Tuning an antibody against V-type ATP synthase subunit F

The target is subunit F of a bacterial V-type ATP synthase, a small part of that rotary enzyme's central stalk. The site spans several helices, an exposed strand and adjoining loops.

The target sequence is: MPKIAIIADKQTCLPFSGIGIDAVICQTSGETGRVLRKLSEEGYEVIFVSESLAANCLEVIEEISEQKTSLTITIVPDFSREFSRVAEQRLRNLIKKAVGMELPE

The starting antibody Fv is: VH: QVQLVQSGAEVKKPGSSVKVSCKASGGRFKYYRISWVRQAPGQGLEYLGYILPQEGWTNYNEKFKGRVTITADKSTSTAYMELSSLRSEDTAVYYCAREIYDGGDNSLSIDVWGQGTMVTVSS VL: DVVMTQSPLSLPVTLGQPASISCRSSQSLVDSNGNTLLNWFQQRPGQSPRRLIYKVSNRDSGVPDRFSGSGSGTDFTLKISRVEAEDVGVYYCMQSLQWLRTFGQGTKLEIK

Predicted structure:
């Protein structure tokens, strides 16, 4: 299984606890930029970042994406602001595509 | 500094489809949300759905689900909205809009609107 | 869906006088971080909408300080302290708590 992280609020991170995805809870974009720089050195293949947390660190995301071609940083909607059942299913499908296998329920 | 420029007015027959384009300037297209809102003549604003262009993530208003398709081309910084099976009540101005989180506020809101595209559906 | 209800729908005002527009939501617009996600837009005749206010009371860049927003929870107000001729148009509230954005019906402001 590839090394995957998700950076989001607590509610968005909860479904991914215990299924082999590193869930990192952040509250602000400033915090997120620092976390992204740290995680970029830890061998992740994919890092998902919620839209609200990515908003003020796009420069960091662009910098890392240019420097680390083996790492993909993907922005996803916040679950707390979406119709949660449909959004959760679509996010699970995106993660499944990235890892090449079904996610545990 | 972002501008959204839409394609020109269209006149369509019932049952046909329309595809409206929305070209963004100012960079970072793949990272911000592009949404679509329509306004029938003399009426209010109605949200159709949105796209996050990086992976093509979309959501559609259930009222229009099955008839609305929103896509994006990152290489040209252009979003598209296609509405199929047109009816006379689909006559409206269709706007694209950018949604972005403001700096220190973390509030996602529509901050830039395109100029609008009039779509007229008549026999 | 979150229903947004504006009043009045038509608002004739004398130049230089104050104006007040009410918006009520069918549910609280407060998110898990304590932010209240209520926005105001102005649509001048023949133009696309323009953002005036976000998060209840924050004026967008270039919006005159005669525009102010207030409210909490489900009840919100847009005020114009002294109406000018350029303020003619339709004003919309919008909630951005849910991904499915919903708008009030609009309030048409006219100079009488």
């Amino acid at each position: 299984m590839p090394k995957i992280a998700i950076i989001a609020d607590k509610q968005t991170c909860l479904p991914f606890s215990g299924i082999g995805i590193d869930a990192v809870i952040c509250q602000t974009s400033g915090e997120t930029g620092r976390v992204l720089r740290k995680l970029s050195e830890e061998g992740y293949e994919v890092i998902f970042v919620s839209e609200s947390l990515a908003a003020n660190c796009l420069e960091v995301i662009e910098e890392i994406s240019e420097q680390k071609t083996s790492l993909t940083i993907t922005i996803v909607p916040d679950f707390s602001r979406e119709f949660s059942r449909v959004a959760e299913q679509r996010l699970r499908n995106l993660i499944k595509k990235a890892v090449g296998m079904e996610l545990p329920e | 500094q972002v501008q959204l420029v839409q394609s020109g007015a269209e006149v369509k027959k019932p049952g046909s489809s329309v595809k409206v384009s929305c070209k963004a300037s100012g960079g970072r297209f793949k990272y911000y949300r592009i949404s679509w809102v329509r306004q029938a003549p003399g009426q209010g604003l109605e949200y159709l759905g949105y796209i996050l262009p990086q992976e093509g993530w979309t959501n559609y208003n259930e009222k229009f689900k099955g008839r609305v398709t929103i896509t994006a081309d990152k290489s040209t910084s252009t979003a598209y909205m296609e509405l199929s099976s047109l009816r006379s009540e689909d006559t409206a101005v269709y706007y694209c809009a950018r949604e972005i989180y403001d700096g220190g506020d973390n509030s996602l809101s529509i901050d830039v609107w395109g100029q609008g595209t009039m779509v007229t559906v008549s026999s | 869906d979150v229903v947004m209800t504006q009043s009045p729908l038509s608002l004739p005002v004398t130049l230089g006088q104050p104006a007040s527009i009410s918006c009520r939501s069918s549910q609280s617009l407060v998110d898990s971080n304590g932010n209240t996600l209520l926005n105001w837009f102005q649509q001048r005749p023949g133009q696309s909408p323009r953002r005036l206010i976000y998060k209840v009371s924050n004026r967008d860049s270039g919006v005159p300080d005669r525009f102010s927003g207030s409210g909490s929870g489900t009840d919100f107000t847009l005020k114009i302290s002294r109406v000018e001729a350029e303020d003619v148009g339709v004003y919309y509230c919008m909630q951005s708590l849910q991904w499915l954005r919903t708008f009030g019906q609009g309030t048409k402001l006219e100079i009488k």

HC and LC mark the antibody's heavy and light chain residues, numbered sequentially along each chain. All structures and outcomes here are computed predictions, with no experimental check.

At the start, HC R28 and HC Y31 lie against the target helix carrying L58 and E62. CDR-H2 follows target I73 to P77 and reaches R90 and L94, CDR-H3 covers target E51 to N56, and the light chain meets target R81 and E82. A script picks the changes, making each mutant from the best design so far.

The first mutant combines HC I100V and LC W99F. HC I100 has no steady target contact, while LC W99 in CDR-L3 rests on target E82. The pair is predicted to be beneficial, and both changes are kept. The valine also stays off the target and the phenylalanine only grazes E82, so the contacts do not explain the gain.

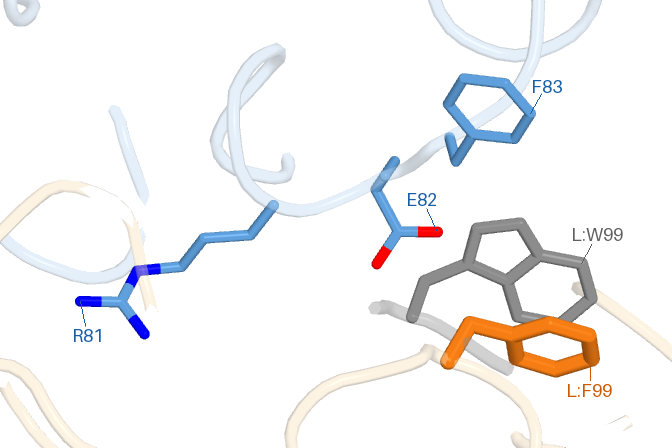
LC W99F is shown with the old side chain in gray, the new one in orange, and target R81, E82 and F83 in blue. The close-ups each come from a single predicted structure, whose polar contacts are dashed; the text goes by what most predictions agree on, which may be fewer bonds.

Next come HC Y50K and HC Q54F in CDR-H2. The tyrosine hydrogen bonds to target E82, and the glutamine to the backbone of target I73 and I75. Together the changes are predicted to be deleterious and are dropped. The lysine forms a salt bridge with E82, but the phenylalanine only leans on target T74 and I75. Its ring cannot supply the glutamine's backbone hydrogen bonds, which may be part of the cost.

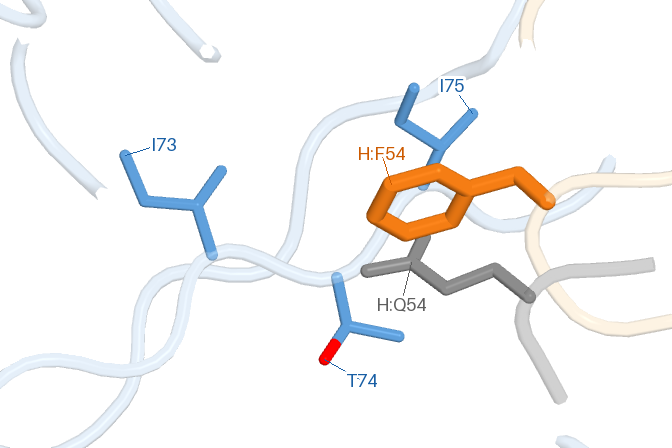
HC Q54F is shown beside target I73, T74 and I75.

LC R101D reverses the charge of a CDR-L3 residue with no lasting target contact. This change is predicted to be beneficial and is carried forward. The aspartate forms a salt bridge with target R81, which also gains contacts with HC L108 and the backbone of LC S96. Replacing a positive charge with a negative one probably helps R81 settle between the two chains.

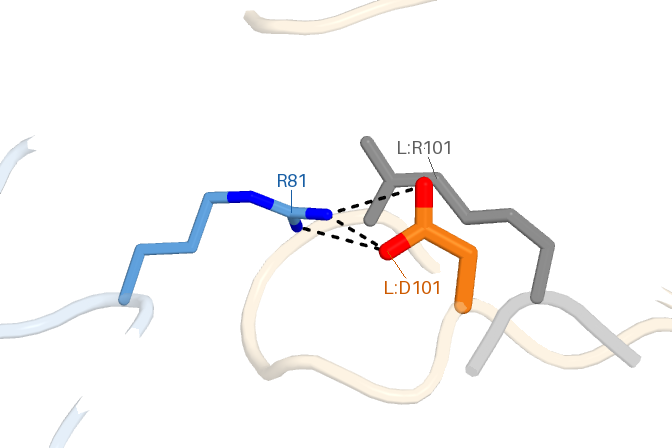
LC R101D is shown with target R81.

HC Y31W enlarges a CDR-H1 ring that sits against target L58, I61, E62 and I75. The predicted effect is deleterious, so the tyrosine stays. Tryptophan touches the same residues, leaving no clear explanation in the contacts.

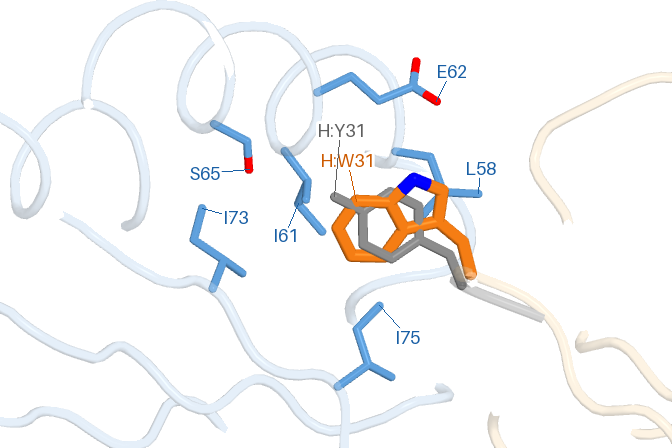
HC Y31W is shown among target L58, I61, E62 and I75.

Another mutant pairs HC Q54F with LC Q98T. HC Q54 bonds to the target strand's backbone, while LC Q98 brushes target S80, R81 and F83. The combination is predicted to be deleterious and is set aside. The phenylalanine lies on target I73 and T74 without hydrogen bonds, and the threonine just reaches R81. Both mutants with HC F54 lose the strand bonds, suggesting that these matter, though neither isolates the change.

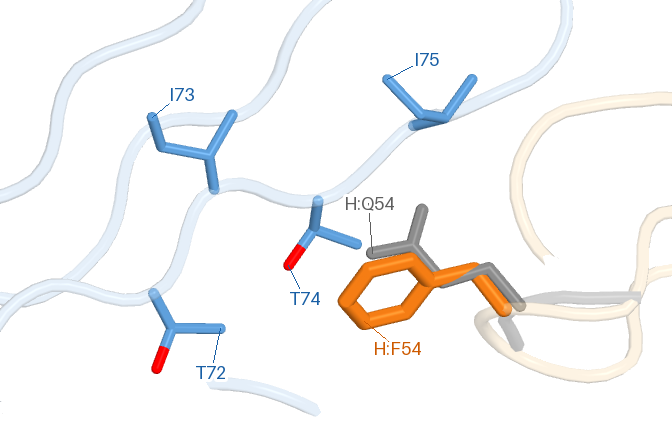
HC Q54F is shown along target T72 to I75.

HC G104D and LC N33K add charges at the rim, where the glycine skims target N56 and the asparagine has no steady partner. The result is predicted to be neutral, and neither is kept. The lysine bonds to the backbone of target Q27, but HC R28 loses a salt bridge to target E59 and HC Y101 a hydrogen bond to target D78. The gain and losses may cancel.

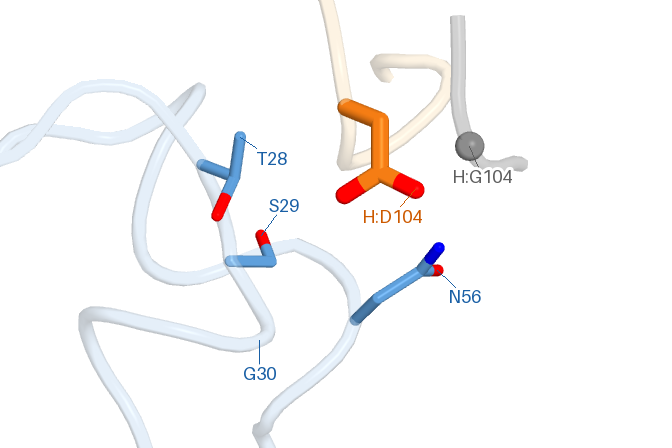
HC G104D is shown near target T28, S29, G30 and N56.

HC L108N replaces a CDR-H3 leucine resting on target R81, and LC N33D makes that same rim asparagine acidic. This mutant is predicted to be strongly deleterious and is discarded. It cannot be placed reliably on the target, so its contacts are unknown. Losing the leucine's nonpolar surface or adding the charge could be responsible.

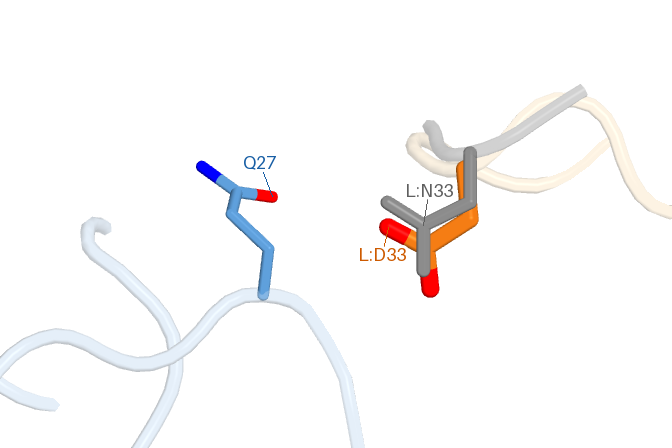
LC N33D is shown near target Q27, with the mutant laid onto the earlier design's pose.

HC W57Y and LC L97I come next. The tryptophan covers target P77, R90, L91 and L94, while the leucine lightly touches target R81. The prediction is neutral, leaving the best design so far unchanged. Both new residues keep the old contacts, which suggests that either aromatic ring can cover the largely nonpolar patch beneath HC position 57.

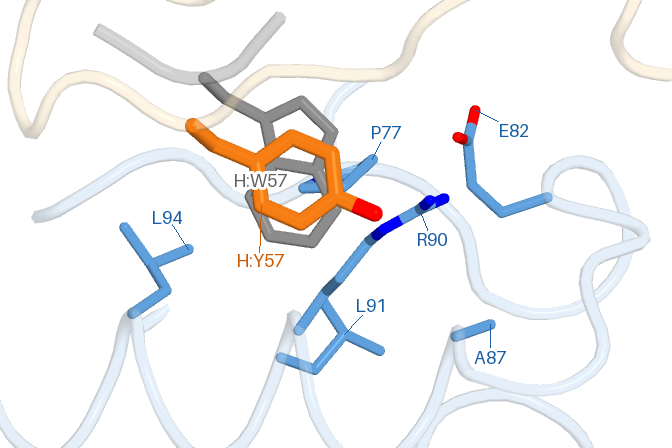
HC W57Y is shown with target P77, R90, L91 and L94.

HC Y101L is tried with LC Q98S. The CDR-H3 tyrosine lies on target E51 and S52 and hydrogen bonds to D78, whereas the glutamine only skirts target S80, R81 and F83. These changes are predicted to be strongly deleterious and are dropped. No dependable pose emerges. The tyrosine has more contacts to lose and is the likelier cause, but the pair cannot establish that.

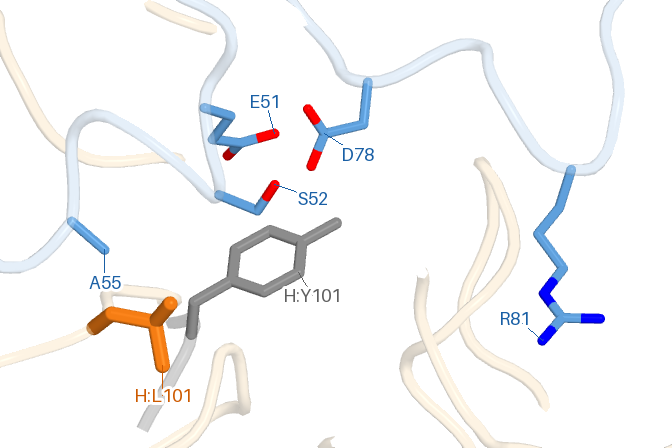
HC Y101L is shown with target E51, S52, A55, D78 and R81.

HC E55S shortens a CDR-H2 glutamate lying against target L94, and LC T36N alters a residue with no steady target contact. The pair is predicted to be beneficial and joins the best design so far. The serine hydrogen bonds to the backbone of target I75, while the asparagine stays off the target. Elsewhere, HC Y31 gains a hydrogen bond to target E62 and HC W57 reaches target F79, although some packing goes, including HC L108 on target R81. A small polar side chain plausibly suits the strand, but the light chain change may contribute too.

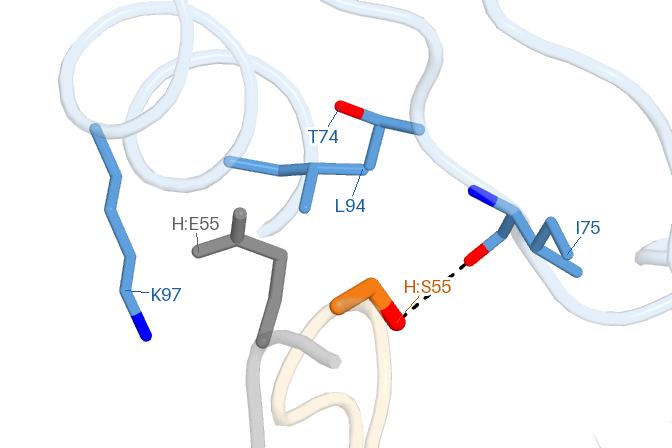
HC E55S is shown with target T74, I75, L94 and K97.

In the following mutant, HC R33H accompanies LC F99M. The arginine forms a salt bridge with target E51. The phenylalanine by now rests on target E82 and shares a backbone hydrogen bond with R81. The outcome is predicted to be deleterious, so neither change stays. Methionine preserves those contacts, but histidine offers E51 a hydrogen bond in place of the salt bridge, and HC L52 slips off target V76 and P77. The lost charge pairing is a likely contributor.

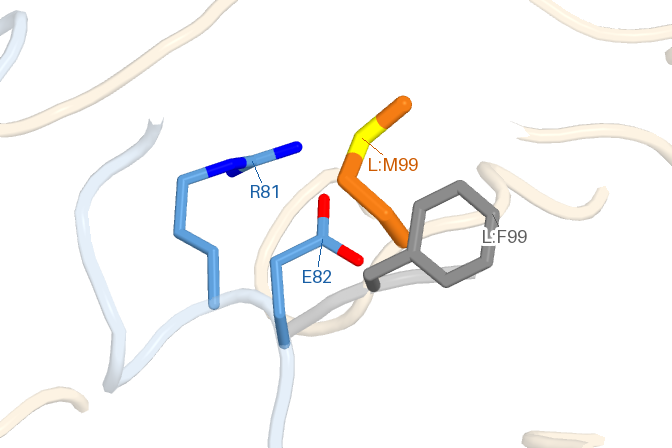
LC F99M is shown beside target R81 and E82.

HC S55F and HC N59Y put rings where the serine bonds to the target I75 backbone and the asparagine to target E82. The mutant is predicted to be strongly deleterious and is rejected. The phenylalanine touches target T74 and L94, and the tyrosine meets target A87, but those hydrogen bonds vanish. HC R33 also ends up near the like charge of target R81. The added packing apparently cannot make up for the disturbed polar contacts.

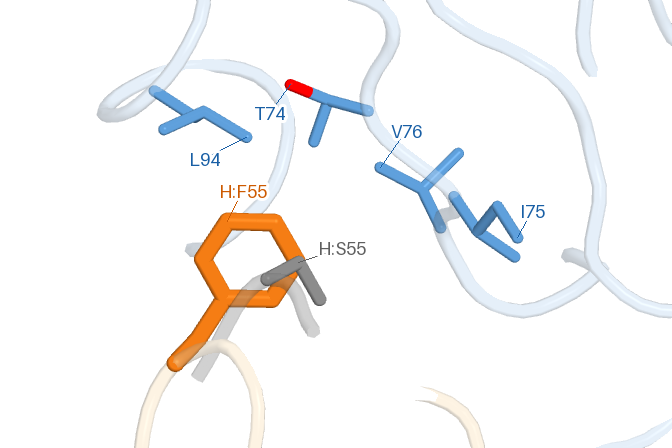
HC S55F is shown with target T74, I75, V76 and L94.

HC S55V replaces the same strand-bonding serine, while LC F99W restores the starting tryptophan where phenylalanine meets target R81 and E82. Their predicted effect is deleterious, and both are left behind. The valine contacts target L94 but has no hydroxyl for the strand, and the tryptophan makes no steady target contact. Either loss could explain the result.

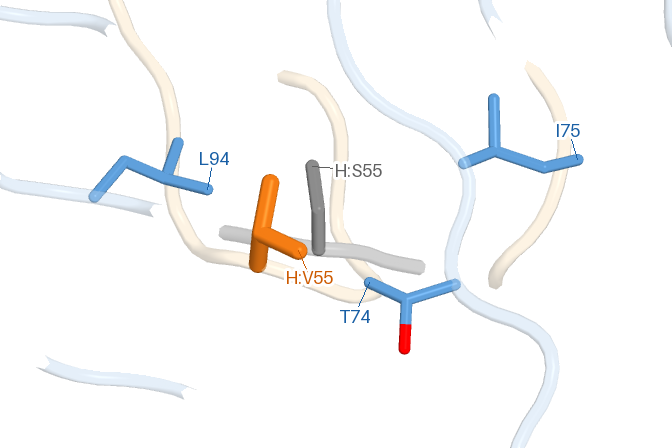
HC S55V is shown with target T74, I75 and L94.

HC R33A trims the arginine paired with target E51, and HC G56R adds one where glycine grazes target K97. The combination is predicted to be strongly deleterious and is not kept. Its pose is too uncertain to read. Removing the salt bridge could hurt, as could placing a bulky positive residue near a lysine.

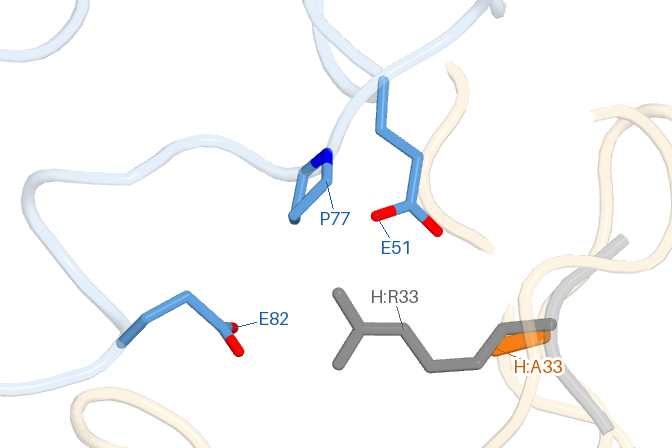
HC R33A is shown with target E51, P77 and E82, with the mutant laid onto the earlier design's pose.

HC Y101K alone exchanges the ring on target E51 and S52 for a flexible positive side chain. It is predicted to be strongly deleterious, so the tyrosine remains. The lysine shifts to target A55 and N56 without forming a salt bridge, and HC G103 loses its backbone bond to N56. Along with the earlier leucine mutant, this suggests that the tyrosine's flat ring helps seat CDR-H3.

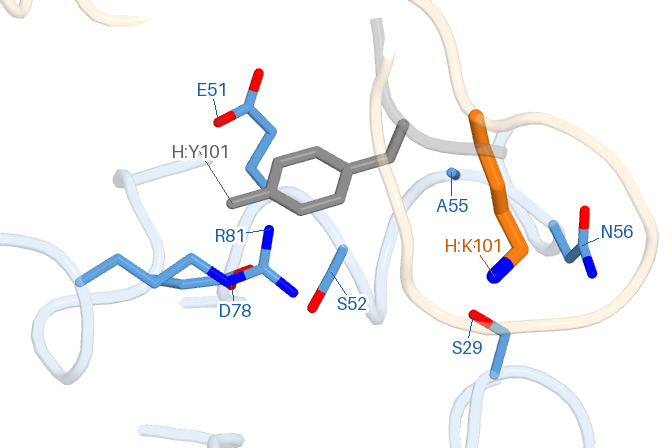
HC Y101K is shown among target E51, S52, A55, N56 and D78.

HC G103L is combined with LC Q98Y. The glycine's backbone bonds to target N56, and the glutamine now lies against target R81 and bonds to its backbone. This pair is predicted to be deleterious and is dropped. The leucine keeps the N56 bond and adds packing on target A55 and N56, but the tyrosine only brushes target S80 and R81, and LC D31 loses its salt bridge to R81. The rearrangement around R81 may be the cost, despite some contacts regained there.

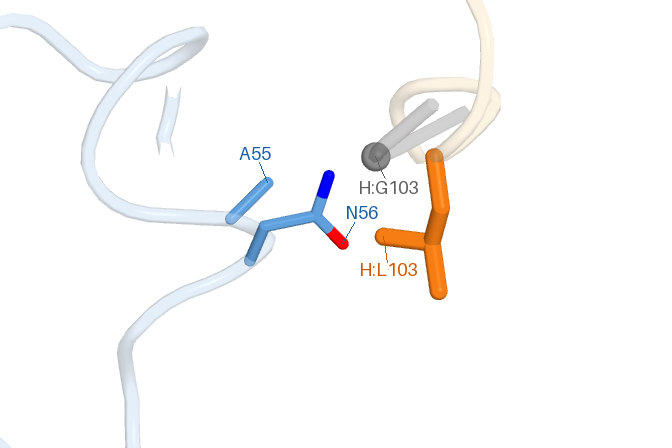
HC G103L is shown beside target A55 and N56.

The best design overall carries HC E55S, HC I100V, LC T36N, LC W99F and LC R101D, which together are predicted to be strongly beneficial relative to the start.

Its sequence is: VH: QVQLVQSGAEVKKPGSSVKVSCKASGGRFKYYRISWVRQAPGQGLEYLGYILPQSGWTNYNEKFKGRVTITADKSTSTAYMELSSLRSEDTAVYYCAREVYDGGDNSLSIDVWGQGTMVTVSS VL: DVVMTQSPLSLPVTLGQPASISCRSSQSLVDSNGNNLLNWFQQRPGQSPRRLIYKVSNRDSGVPDRFSGSGSGTDFTLKISRVEAEDVGVYYCMQSLQFLDTFGQGTKLEIK

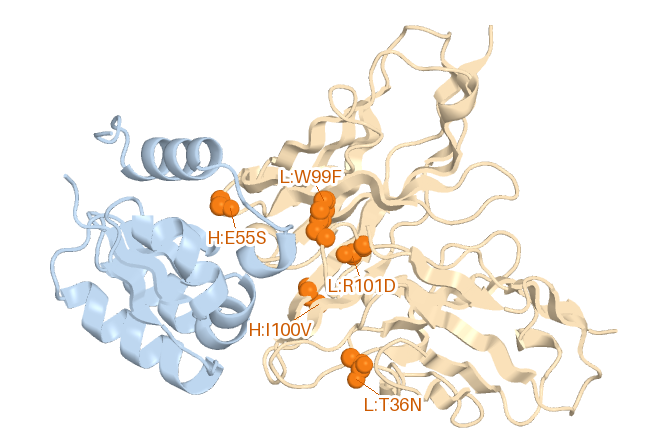
The final complex is shown with the target in pale blue, the antibody in pale orange, and side chains that differ from the start as orange spheres.

The predictions favor a binder that hydrogen bonds to the exposed backbone of target I73 and I75, using glutamine at HC 54 and serine at HC 55. They also favor matched charges, with HC R33 facing target E51 and acidic residues at LC 31 and LC 101 near target R81. Of the gains, only LC R101D is isolated by a single change. LC Q98 and LC F99 hold the backbone of target R81, while HC Y50 and HC N59 bond to target E82.

For packing, the predictions favor tyrosine at HC 101 against target E51 and S52, tyrosine over tryptophan at HC 31, and either ring at HC 57. They argue against replacing HC Y101 and, on the evidence of paired changes, against removing the charge at HC 33 or trading the strand's hydrogen bond partners for hydrophobic side chains.